The target is TusA, the tRNA 5-methylaminomethyl-2-thiouridine synthase from Rickettsiella.

Target sequence: MNNRSVYNIHEDCELSGNTAKNSSTKNIYRLDARRLLCPLPVIRVQERVKQLNAGDILEVVCTDKGSLSDISAWCRVHGHHLVSSHSQQREIFMTVQVGSA

Starting nanobody, numbered sequentially along the chain: QVQLVESGGGLVRTGGSLRLSCAASGSGVSGQPRKWYRQAPGLQREWIATIINNGFTLYASSVEGRFTGSRENEETVYLYLNNLEPEDTAVYYCEVFSWSDQRNYWGQGTQVTVSS

Predicted structure:
């Protein structure tokens, strides 16, 4: 099966959710969840993802160590894909691709 | 201090190939996704690819199948340009977002010229 990805960048560096109106366009968004404690980071991710379309990318940064586990589990339950995660200097970076509902 | 340097551009015939590189260093940019843009004379800057920390790459429809992104390490990514056409002629820019500075950085660009 051919898993090609076609994306257009929405030049959007918002800390709160904005949804692209063009349903044929896939976009990359950012969510800053640093300094939030469990369960706030996963709640913020959930709230933002409700505003996104399948295929969109959400780049997340957080500092609470439990958030990687929470967000990873939430993605699995709701059919989203945690594409990448890594940590640097007490910050945890995640890339989530929004799945089909 | 964030520094970002693109390189690898040049003159190539239609159907040819080039490898562009992007090295970024400085506060808050190590391991961050790297975005490639291009700008042809008189046109707006066009996003063409995003290379994620683990090398997974997202492509614009205009280049998918012809361009391939890869990540060498936390600082350096490559963009392989294959089957080049004259309309691919542009200055190619690499961009990185710094969470520390909450801003994007990009370099001076590298010129790609495709002749018939």

All the structures and binding effects described here were computed, and none was observed in an experiment.

## Variant 1: Phe97Leu

The first mutation, Phe97Leu in the binder's CDR3, was predicted to impair binding severely. Phe97 had rested against target Arg30, and with leucine there the complex could not be modelled reliably. An aromatic face can lie along an arginine's flat, charged end, which leucine probably could not imitate. The starting design remained the incumbent.

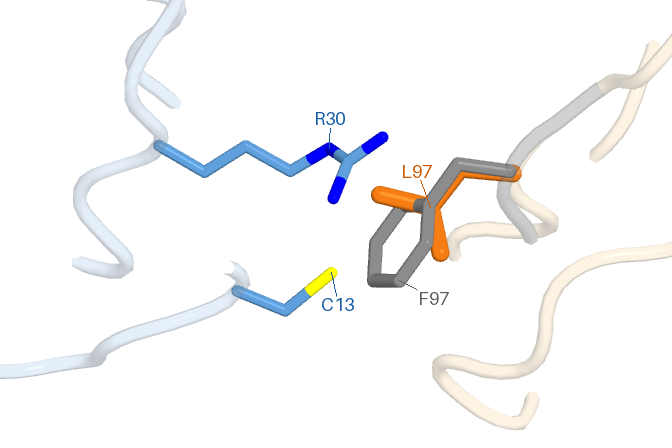
Phe97Leu overlaid on the earlier pose near target Cys13 and Arg30, with the old side chain gray, the new one orange and target residues blue. Throughout, dashed lines are the polar contacts of just the one model drawn; the text follows the consensus of the predictions, so the two can differ.

## Variant 2: Tyr59Met

Tyr59Met, in CDR2, was predicted to be harmless but no real help. Neither side chain made lasting contact with the target. The pose moved, bringing binder Lys35 into a salt bridge with target Glu59 and binder Trp99 against the same glutamate, yet these gains brought no clear advantage. The mutation was not kept.

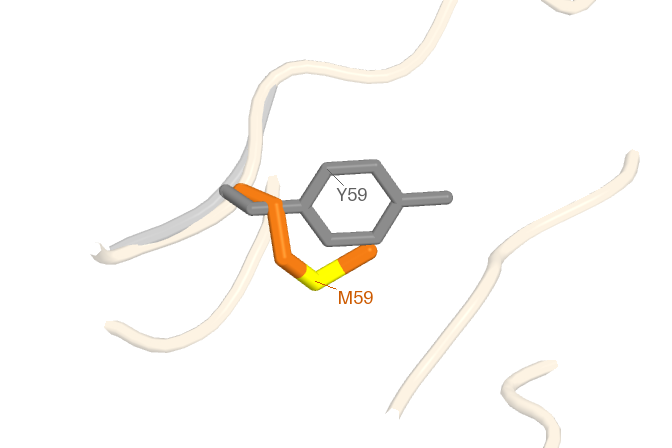
Tyr59Met, with the old binder overlaid on the new pose and no target residue near enough to draw.

## Variant 3: Ile52Met

Ile52Met, also in CDR2, was predicted to improve binding greatly. Isoleucine had touched target Thr95, whereas methionine also reached Val83 and Ser84. Its longer, unbranched side chain probably spread more easily across these strand residues.

As the binder resettled, its Lys35 and Glu95 formed salt bridges with target Glu59 and Arg30, respectively, and its Leu58 met target Val83. Binder Thr50 loosened from target Ile28, and binder Asn54 lost a hydrogen bond to the Val83 backbone. This variant became the incumbent.

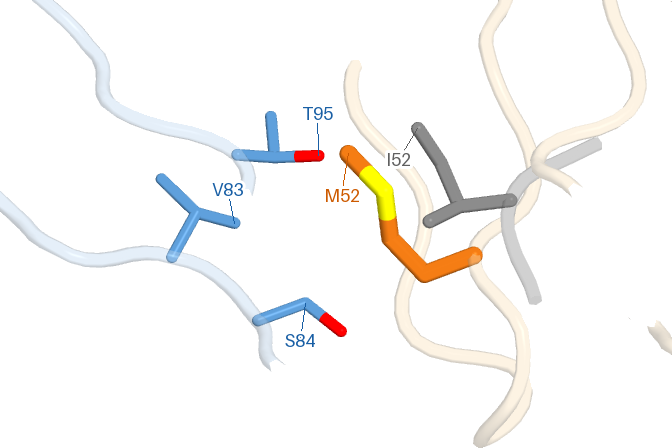
Ile52Met beside target Val83, Ser84 and Thr95.

## Variant 4: Ser30Tyr

In CDR1, Ser30Tyr was predicted to be harmful. The backbone of binder Ser30 had made a hydrogen bond to target Gln88, which the tyrosine merely grazed. The bulky ring may have displaced the loop without finding a surface of its own, and it was dropped.

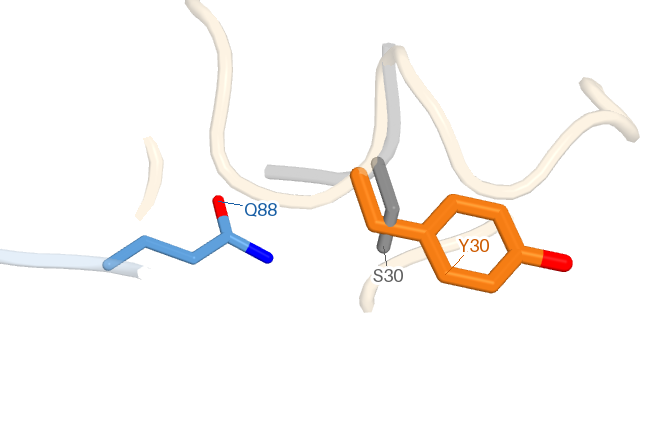
Ser30Tyr near target Gln88.

## Variant 5: Leu58Thr

Leu58Thr, in CDR2, was predicted to impair binding sharply. Leucine had lain against target Ile57 and Val83, but threonine held no consistent contact, and binder Trp99 also slipped off target Val60. A short, polar side chain seemed a poor match for this hydrophobic patch, so leucine stayed.

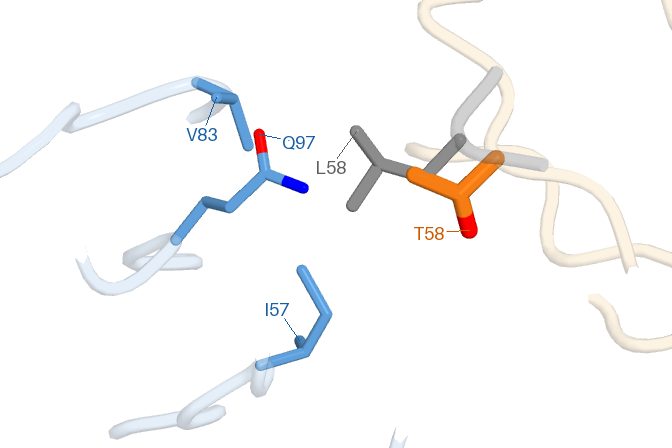
Leu58Thr with target Ile57, Val83 and Gln97.

## Variant 6: Trp99Leu

The CDR3 mutation Trp99Leu was predicted to be very harmful. Tryptophan had covered target Arg30, Leu31, Asp32, Glu59, Val60, Val61 and Phe93, while its backbone hydrogen-bonded to Arg34. With leucine, no dependable binding arrangement emerged. Being hydrophobic was apparently not enough where a broad ring had spanned so much surface, and the incumbent stood.

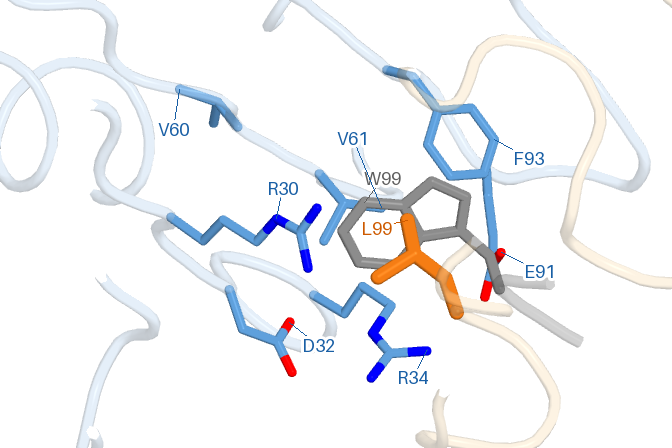
Trp99Leu among target Arg30, Asp32, Arg34, Val60, Val61, Glu91 and Phe93.

## Variant 7: Ser30Tyr + Gly31Tyr + Leu58Thr

Together, Ser30Tyr + Gly31Tyr + Leu58Thr were predicted to impair binding. Binder Tyr31 leaned on target His86 and Gln88, replacing glycine's backbone hydrogen bond to His86, but Tyr30 and Thr58 gave up their predecessors' contacts. Binder Asn54 regained its bond to the target's Val83 backbone, while binder Trp99 left target Val60 and binder Asn104 lost a hydrogen bond to target Arg30. The setback was smaller than with Leu58Thr alone, though neither tyrosine could be credited separately. None of the mutations was kept.

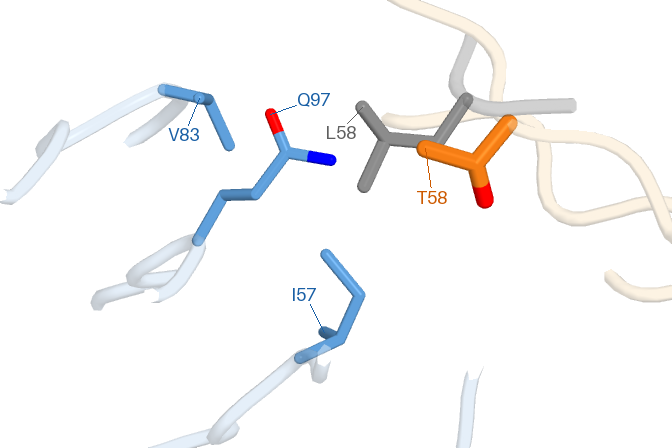
The Leu58Thr site of this variant, with target Ile57, Val83 and Gln97.

## Variant 8: Thr50Ile + Leu58Val + Phe97Tyr

The combination Thr50Ile + Leu58Val + Phe97Tyr was predicted to be helpful. In CDR2, Thr50 had only brushed target Ile28, whereas isoleucine settled against both Ile28 and Ile57. Binder Val58 touched target Ile57 and Val83 more lightly than leucine had, and skimmed Gln97. Binder Tyr97 preserved the aromatic contact with target Arg30.

Elsewhere, binder Trp106 met target Tyr7, and binder Asn104 lost its hydrogen bond to Arg30. Better hydrophobic coverage from position 50 was a plausible explanation, but no mutation was tested alone. All three entered the new incumbent.

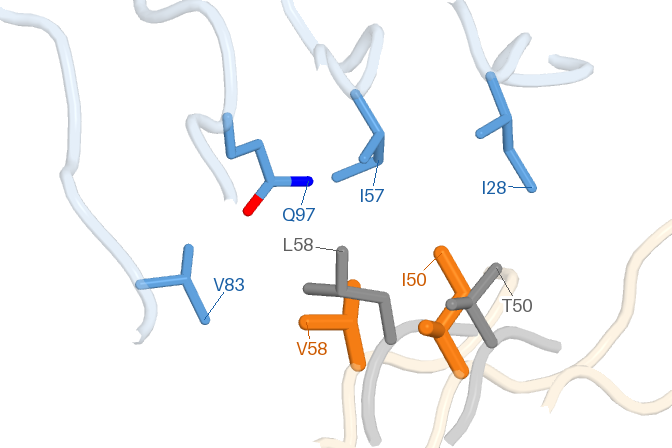
Leu58Val and Thr50Ile facing target Ile28, Ile57, Val83 and Gln97.

## Variant 9: Met52Ile

Met52Ile was predicted to impair binding heavily. Isoleucine still touched target Val83 and Thr95 but missed Ser84. In the altered pose, binder Ser30, Lys35 and Trp47 lost their interactions with target Gln88, Glu59 and Ile28, respectively. Binder Asn54 bonded to the target's Val83 backbone and binder Val58 met target Lys26, without making up the difference. Methionine, which stayed, appeared to help seat the whole nanobody.

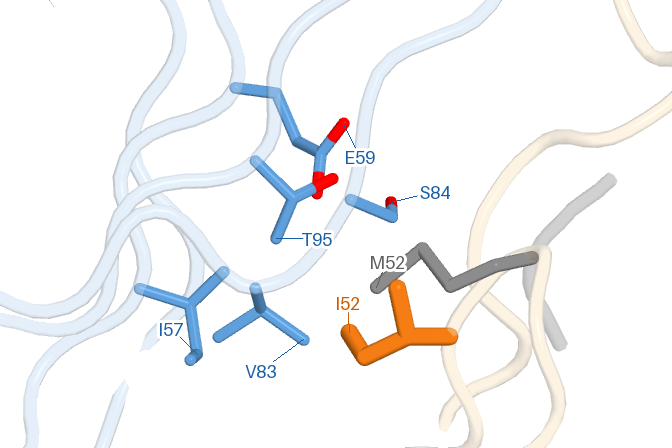
Met52Ile with target Ile57, Glu59, Val83, Ser84 and Thr95.

## Variant 10: Ile50Thr + Met52Ile + Val58Thr

For Ile50Thr + Met52Ile + Val58Thr, the predicted effect was strongly harmful. Binder position 50 let go of target Ile57, position 52 lost Ser84, and position 58 swung toward Lys26. The salt bridges to target Glu59 and Arg30 disappeared, as did binder Trp47's contact with target Ile28. New contacts from binder Pro33, Asn54 and Asn104 did not compensate. CDR2 had probably lost too much hydrophobic reach, and the incumbent was unchanged.

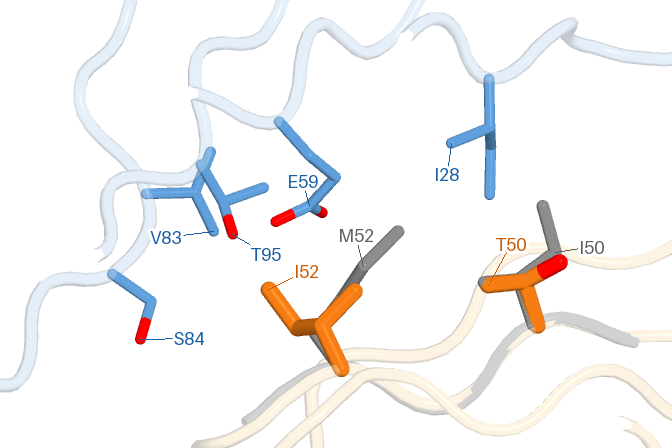
Met52Ile and Ile50Thr, with the old binder overlaid on the new pose, near target Ile28, Glu59, Val83, Ser84 and Thr95.

## Variant 11: Ser30Tyr + Gly31Tyr + Met52Ile

Ser30Tyr + Gly31Tyr + Met52Ile was predicted to impair binding by a wide margin. Binder Tyr31 rested on target His86, but Tyr30 lost the bond to Gln88 and Ile52 fell short of Ser84. Binder Asn53 traded target His86 for a hydrogen bond to Ser84, binder Val58 replaced Ile50 against target Ile57, and binder Glu95 parted from target Arg30. Met52Ile had been costly by itself, and the tyrosines did not rescue it. The variant was set aside.

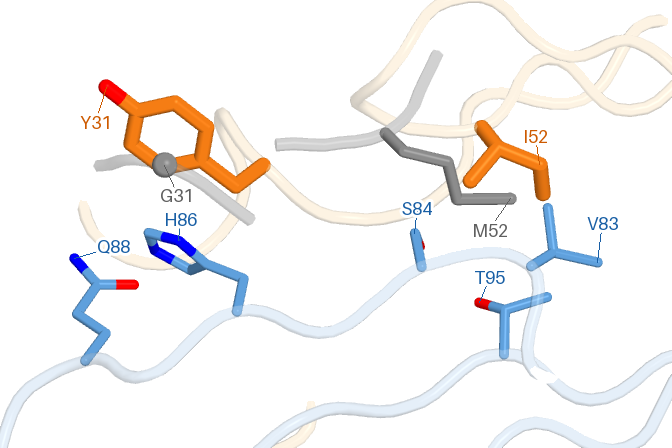
Met52Ile and Gly31Tyr beside target Val83, Ser84, His86, Gln88 and Thr95.

## Variant 12: Gly31Tyr + Met52Ile + Asn104Asp

Next, Gly31Tyr + Met52Ile + Asn104Asp was predicted to be harmful. In CDR3, Asp104 turned a faint contact with target Arg30 into a salt bridge, and binder Tyr31 lay against target His86 and Gln88. However, binder Ile52 again missed target Ser84, and binder Ser30 and Ile50 lost target Gln88 and Ile57. The penalty was milder than for Met52Ile alone, so one or both companion mutations may have helped, but the incumbent held.

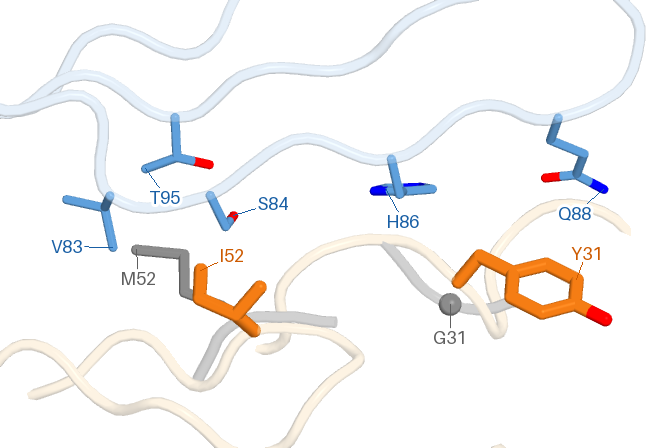
Met52Ile and Gly31Tyr in this variant, with target Val83, Ser84, His86, Gln88 and Thr95.

## Variant 13: Asn53Asp

Asn53Asp, in CDR2, was predicted to be highly harmful. Asparagine had sat against target His86, while aspartate only skirted Ser84, Ser85 and His86. Binder Gly31 gained a backbone hydrogen bond to His86, but binder Ser30 and Trp106 lost target Gln88 and Tyr7. The two side chains are similar in shape, so the new charge, or the loss of a hydrogen-bond donor, was the likely cause. Asparagine was retained.

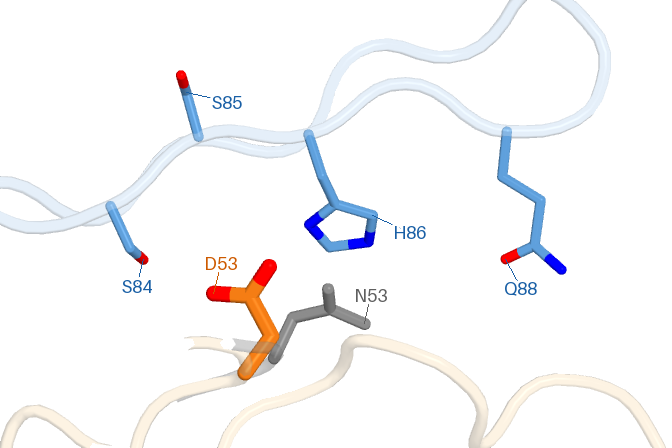
Asn53Asp near target Ser84, Ser85, His86 and Gln88.

## Variant 14: Val58Thr

Val58Thr was predicted to impair binding substantially. Threonine abandoned valine's light contacts with target Ile57, Val83 and Gln97 and hydrogen-bonded to Lys26. Binder Asn54 again bonded to the target's Val83 backbone, while binder Ser30, Ile50 and Asn53 lost target Gln88, Ile57 and His86, respectively. Exchanging a methyl group for a hydroxyl seemed enough to draw the binder into a poorer pose, despite the added hydrogen bonds. Valine stayed.

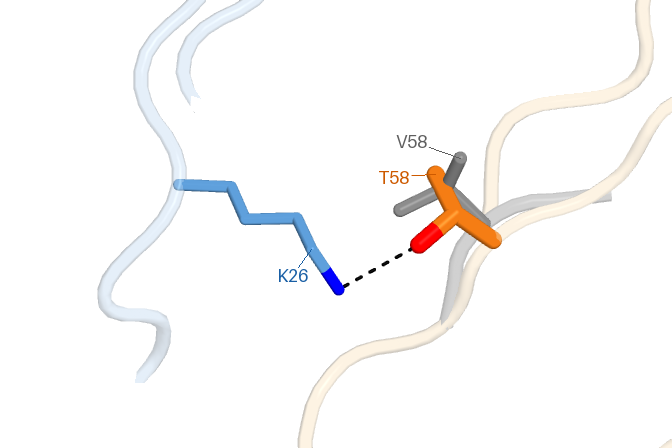
Val58Thr near target Lys26, with the old binder overlaid on the new pose.

## Variant 15: Gly31Asp

Gly31Asp, in CDR1, was predicted to improve binding. Glycine had made only glancing contact with target His86 and Gln88. Aspartate nestled against both and hydrogen-bonded to His86 through side chain and backbone alike. A short carboxylate is a natural partner for a histidine ring, which probably explained the gain. Binder Trp47 also reached target Asn27, although binder Ser30 and Trp106 released target Gln88 and Tyr7. This variant took over as the incumbent.

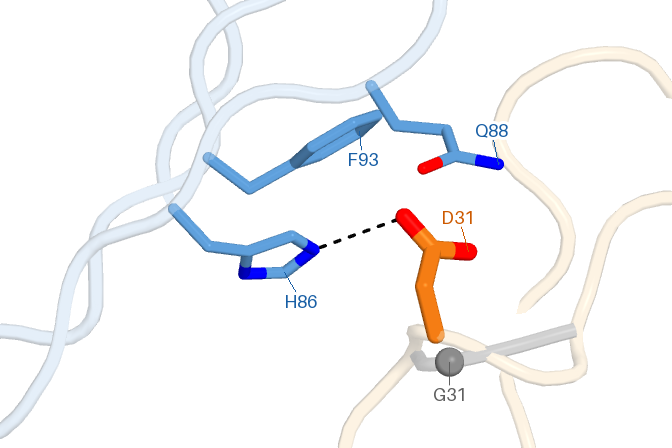
Gly31Asp with target His86, Gln88 and Phe93.

## Variant 16: Asp31His + Ile50Trp + Val58Lys

Asp31His + Ile50Trp + Val58Lys was predicted to impair binding drastically. No trustworthy complex was obtained, so the new contacts were unknown. The mutations removed the carboxylate paired with target His86, put a large ring where isoleucine had fitted against target Ile28 and Ile57, and replaced the valine on target Val83 with a charged residue. Any of these could have contributed, and none was adopted.

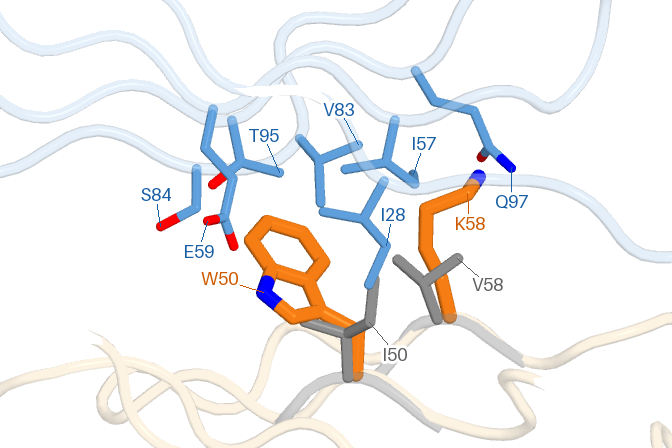
Ile50Trp and Val58Lys overlaid on the earlier pose, near target Ile28, Ile57, Glu59, Val83, Ser84, Thr95 and Gln97.

## Variant 17: Phe56Asn + Tyr97His + Trp99Tyr

Phe56Asn + Tyr97His + Trp99Tyr was predicted to be severely harmful. Binder Phe56 had covered target Val83, Tyr97 had lain along Arg30, and Trp99 had spanned the surface from Arg30 to Phe93. With smaller, more polar replacements, the binder's placement became uncertain. Lost packing was a likely reason, though the blame could not be divided. The incumbent was kept.

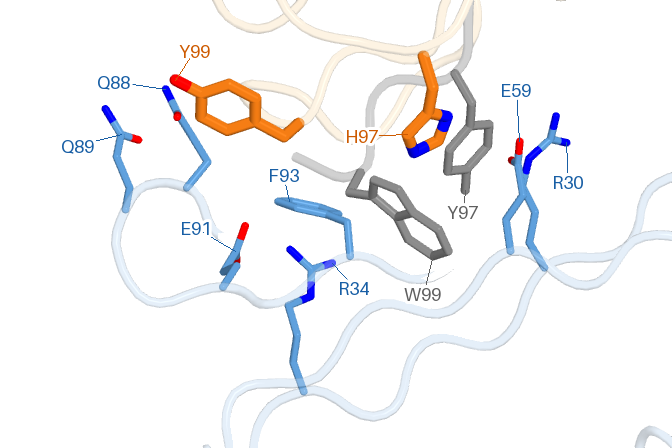
Trp99Tyr and Tyr97His overlaid on the earlier pose, near target Arg30, Arg34, Glu59, Glu91 and Phe93.

## Variant 18: Lys35Pro

At the end of CDR1, Lys35Pro was predicted to impair binding profoundly. Lysine had touched target Ile28 and formed a salt bridge with Glu59, despite lying near the positive Arg30. Proline yielded no credible model of the complex. It removed the charge and may also have distorted the binder's backbone, so lysine stayed.

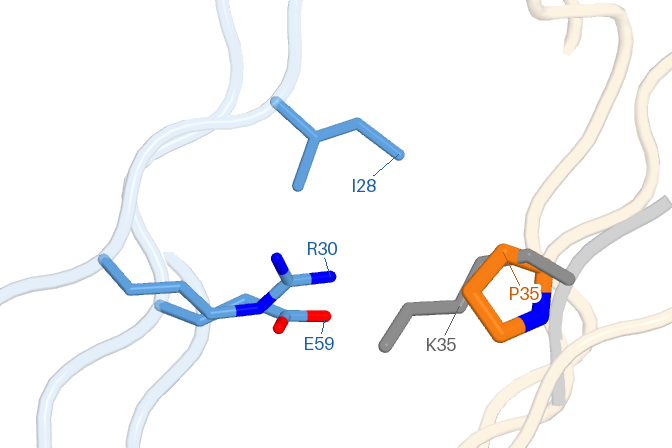
Lys35Pro overlaid on the earlier pose, near target Ile28, Arg30 and Glu59.

## Variant 19: Phe56Leu + Ser100Pro + Asn104Tyr

Phe56Leu + Ser100Pro + Asn104Tyr was predicted to be very harmful. Binder Phe56 had rested on target Val83, Asn104 had hardly reached target Arg30, and Ser100 had no regular partner. The variant could not be placed with confidence, and the old contacts did not reveal why. One possibility was that proline reshaped CDR3 right beside Trp99. The incumbent remained.

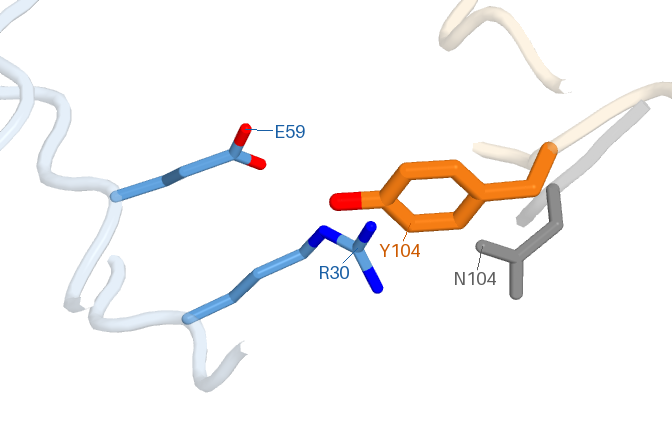
Asn104Tyr overlaid on the earlier pose, near target Arg30 and Glu59.

## The resulting design

The best design was variant 15, which carried Gly31Asp + Thr50Ile + Ile52Met + Leu58Val + Phe97Tyr. It was predicted to bind far better than the starting nanobody, and its interface was modelled with confidence.

Final sequence: QVQLVESGGGLVRTGGSLRLSCAASGSGVSDQPRKWYRQAPGLQREWIAIIMNNGFTVYASSVEGRFTGSRENEETVYLYLNNLEPEDTAVYYCEVYSWSDQRNYWGQGTQVTVSS

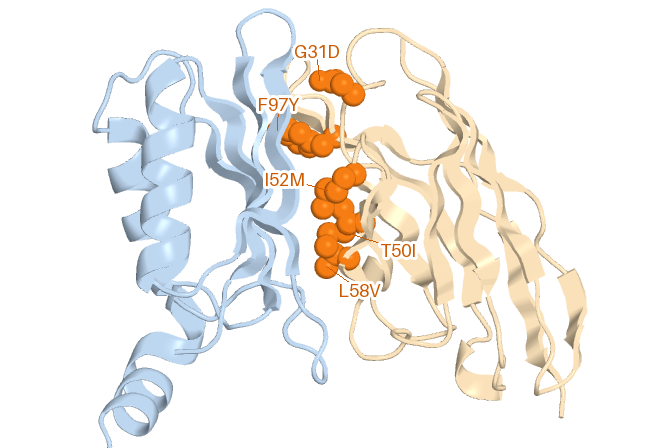
The final complex, with the target pale blue, the binder pale orange and the side chains that differ from the start as orange spheres.

## What the target wanted

The predictions favored hydrophobic coverage of the target's exposed strands. That meant flexible methionine at binder position 52, across target Val83, Ser84 and Thr95, and a nonpolar leucine or valine at 58, beside Val83. Binder Phe56 shared that patch, while Trp47 and Ile50 covered target Ile28 and Ile57, although these three were never tested singly.

In CDR3, the predictions favored broad tryptophan at 99 and phenylalanine or tyrosine at 97, against target Arg30. The preferred polar contacts were specific: binder Lys35 with target Glu59, binder Glu95 with target Arg30, and binder Asp31 and neutral Asn53 with target His86.

The changes to avoid were leucine at binder position 97 or 99, isoleucine at 52, threonine at 58, aspartate at 53, tyrosine at 30 and proline at 35. An extra hydrogen bond was no guarantee of better predicted binding, since the one from binder Asn54 to target Val83 kept returning in poorer variants. The predictions favored polar contacts that left the surrounding hydrophobic packing in place.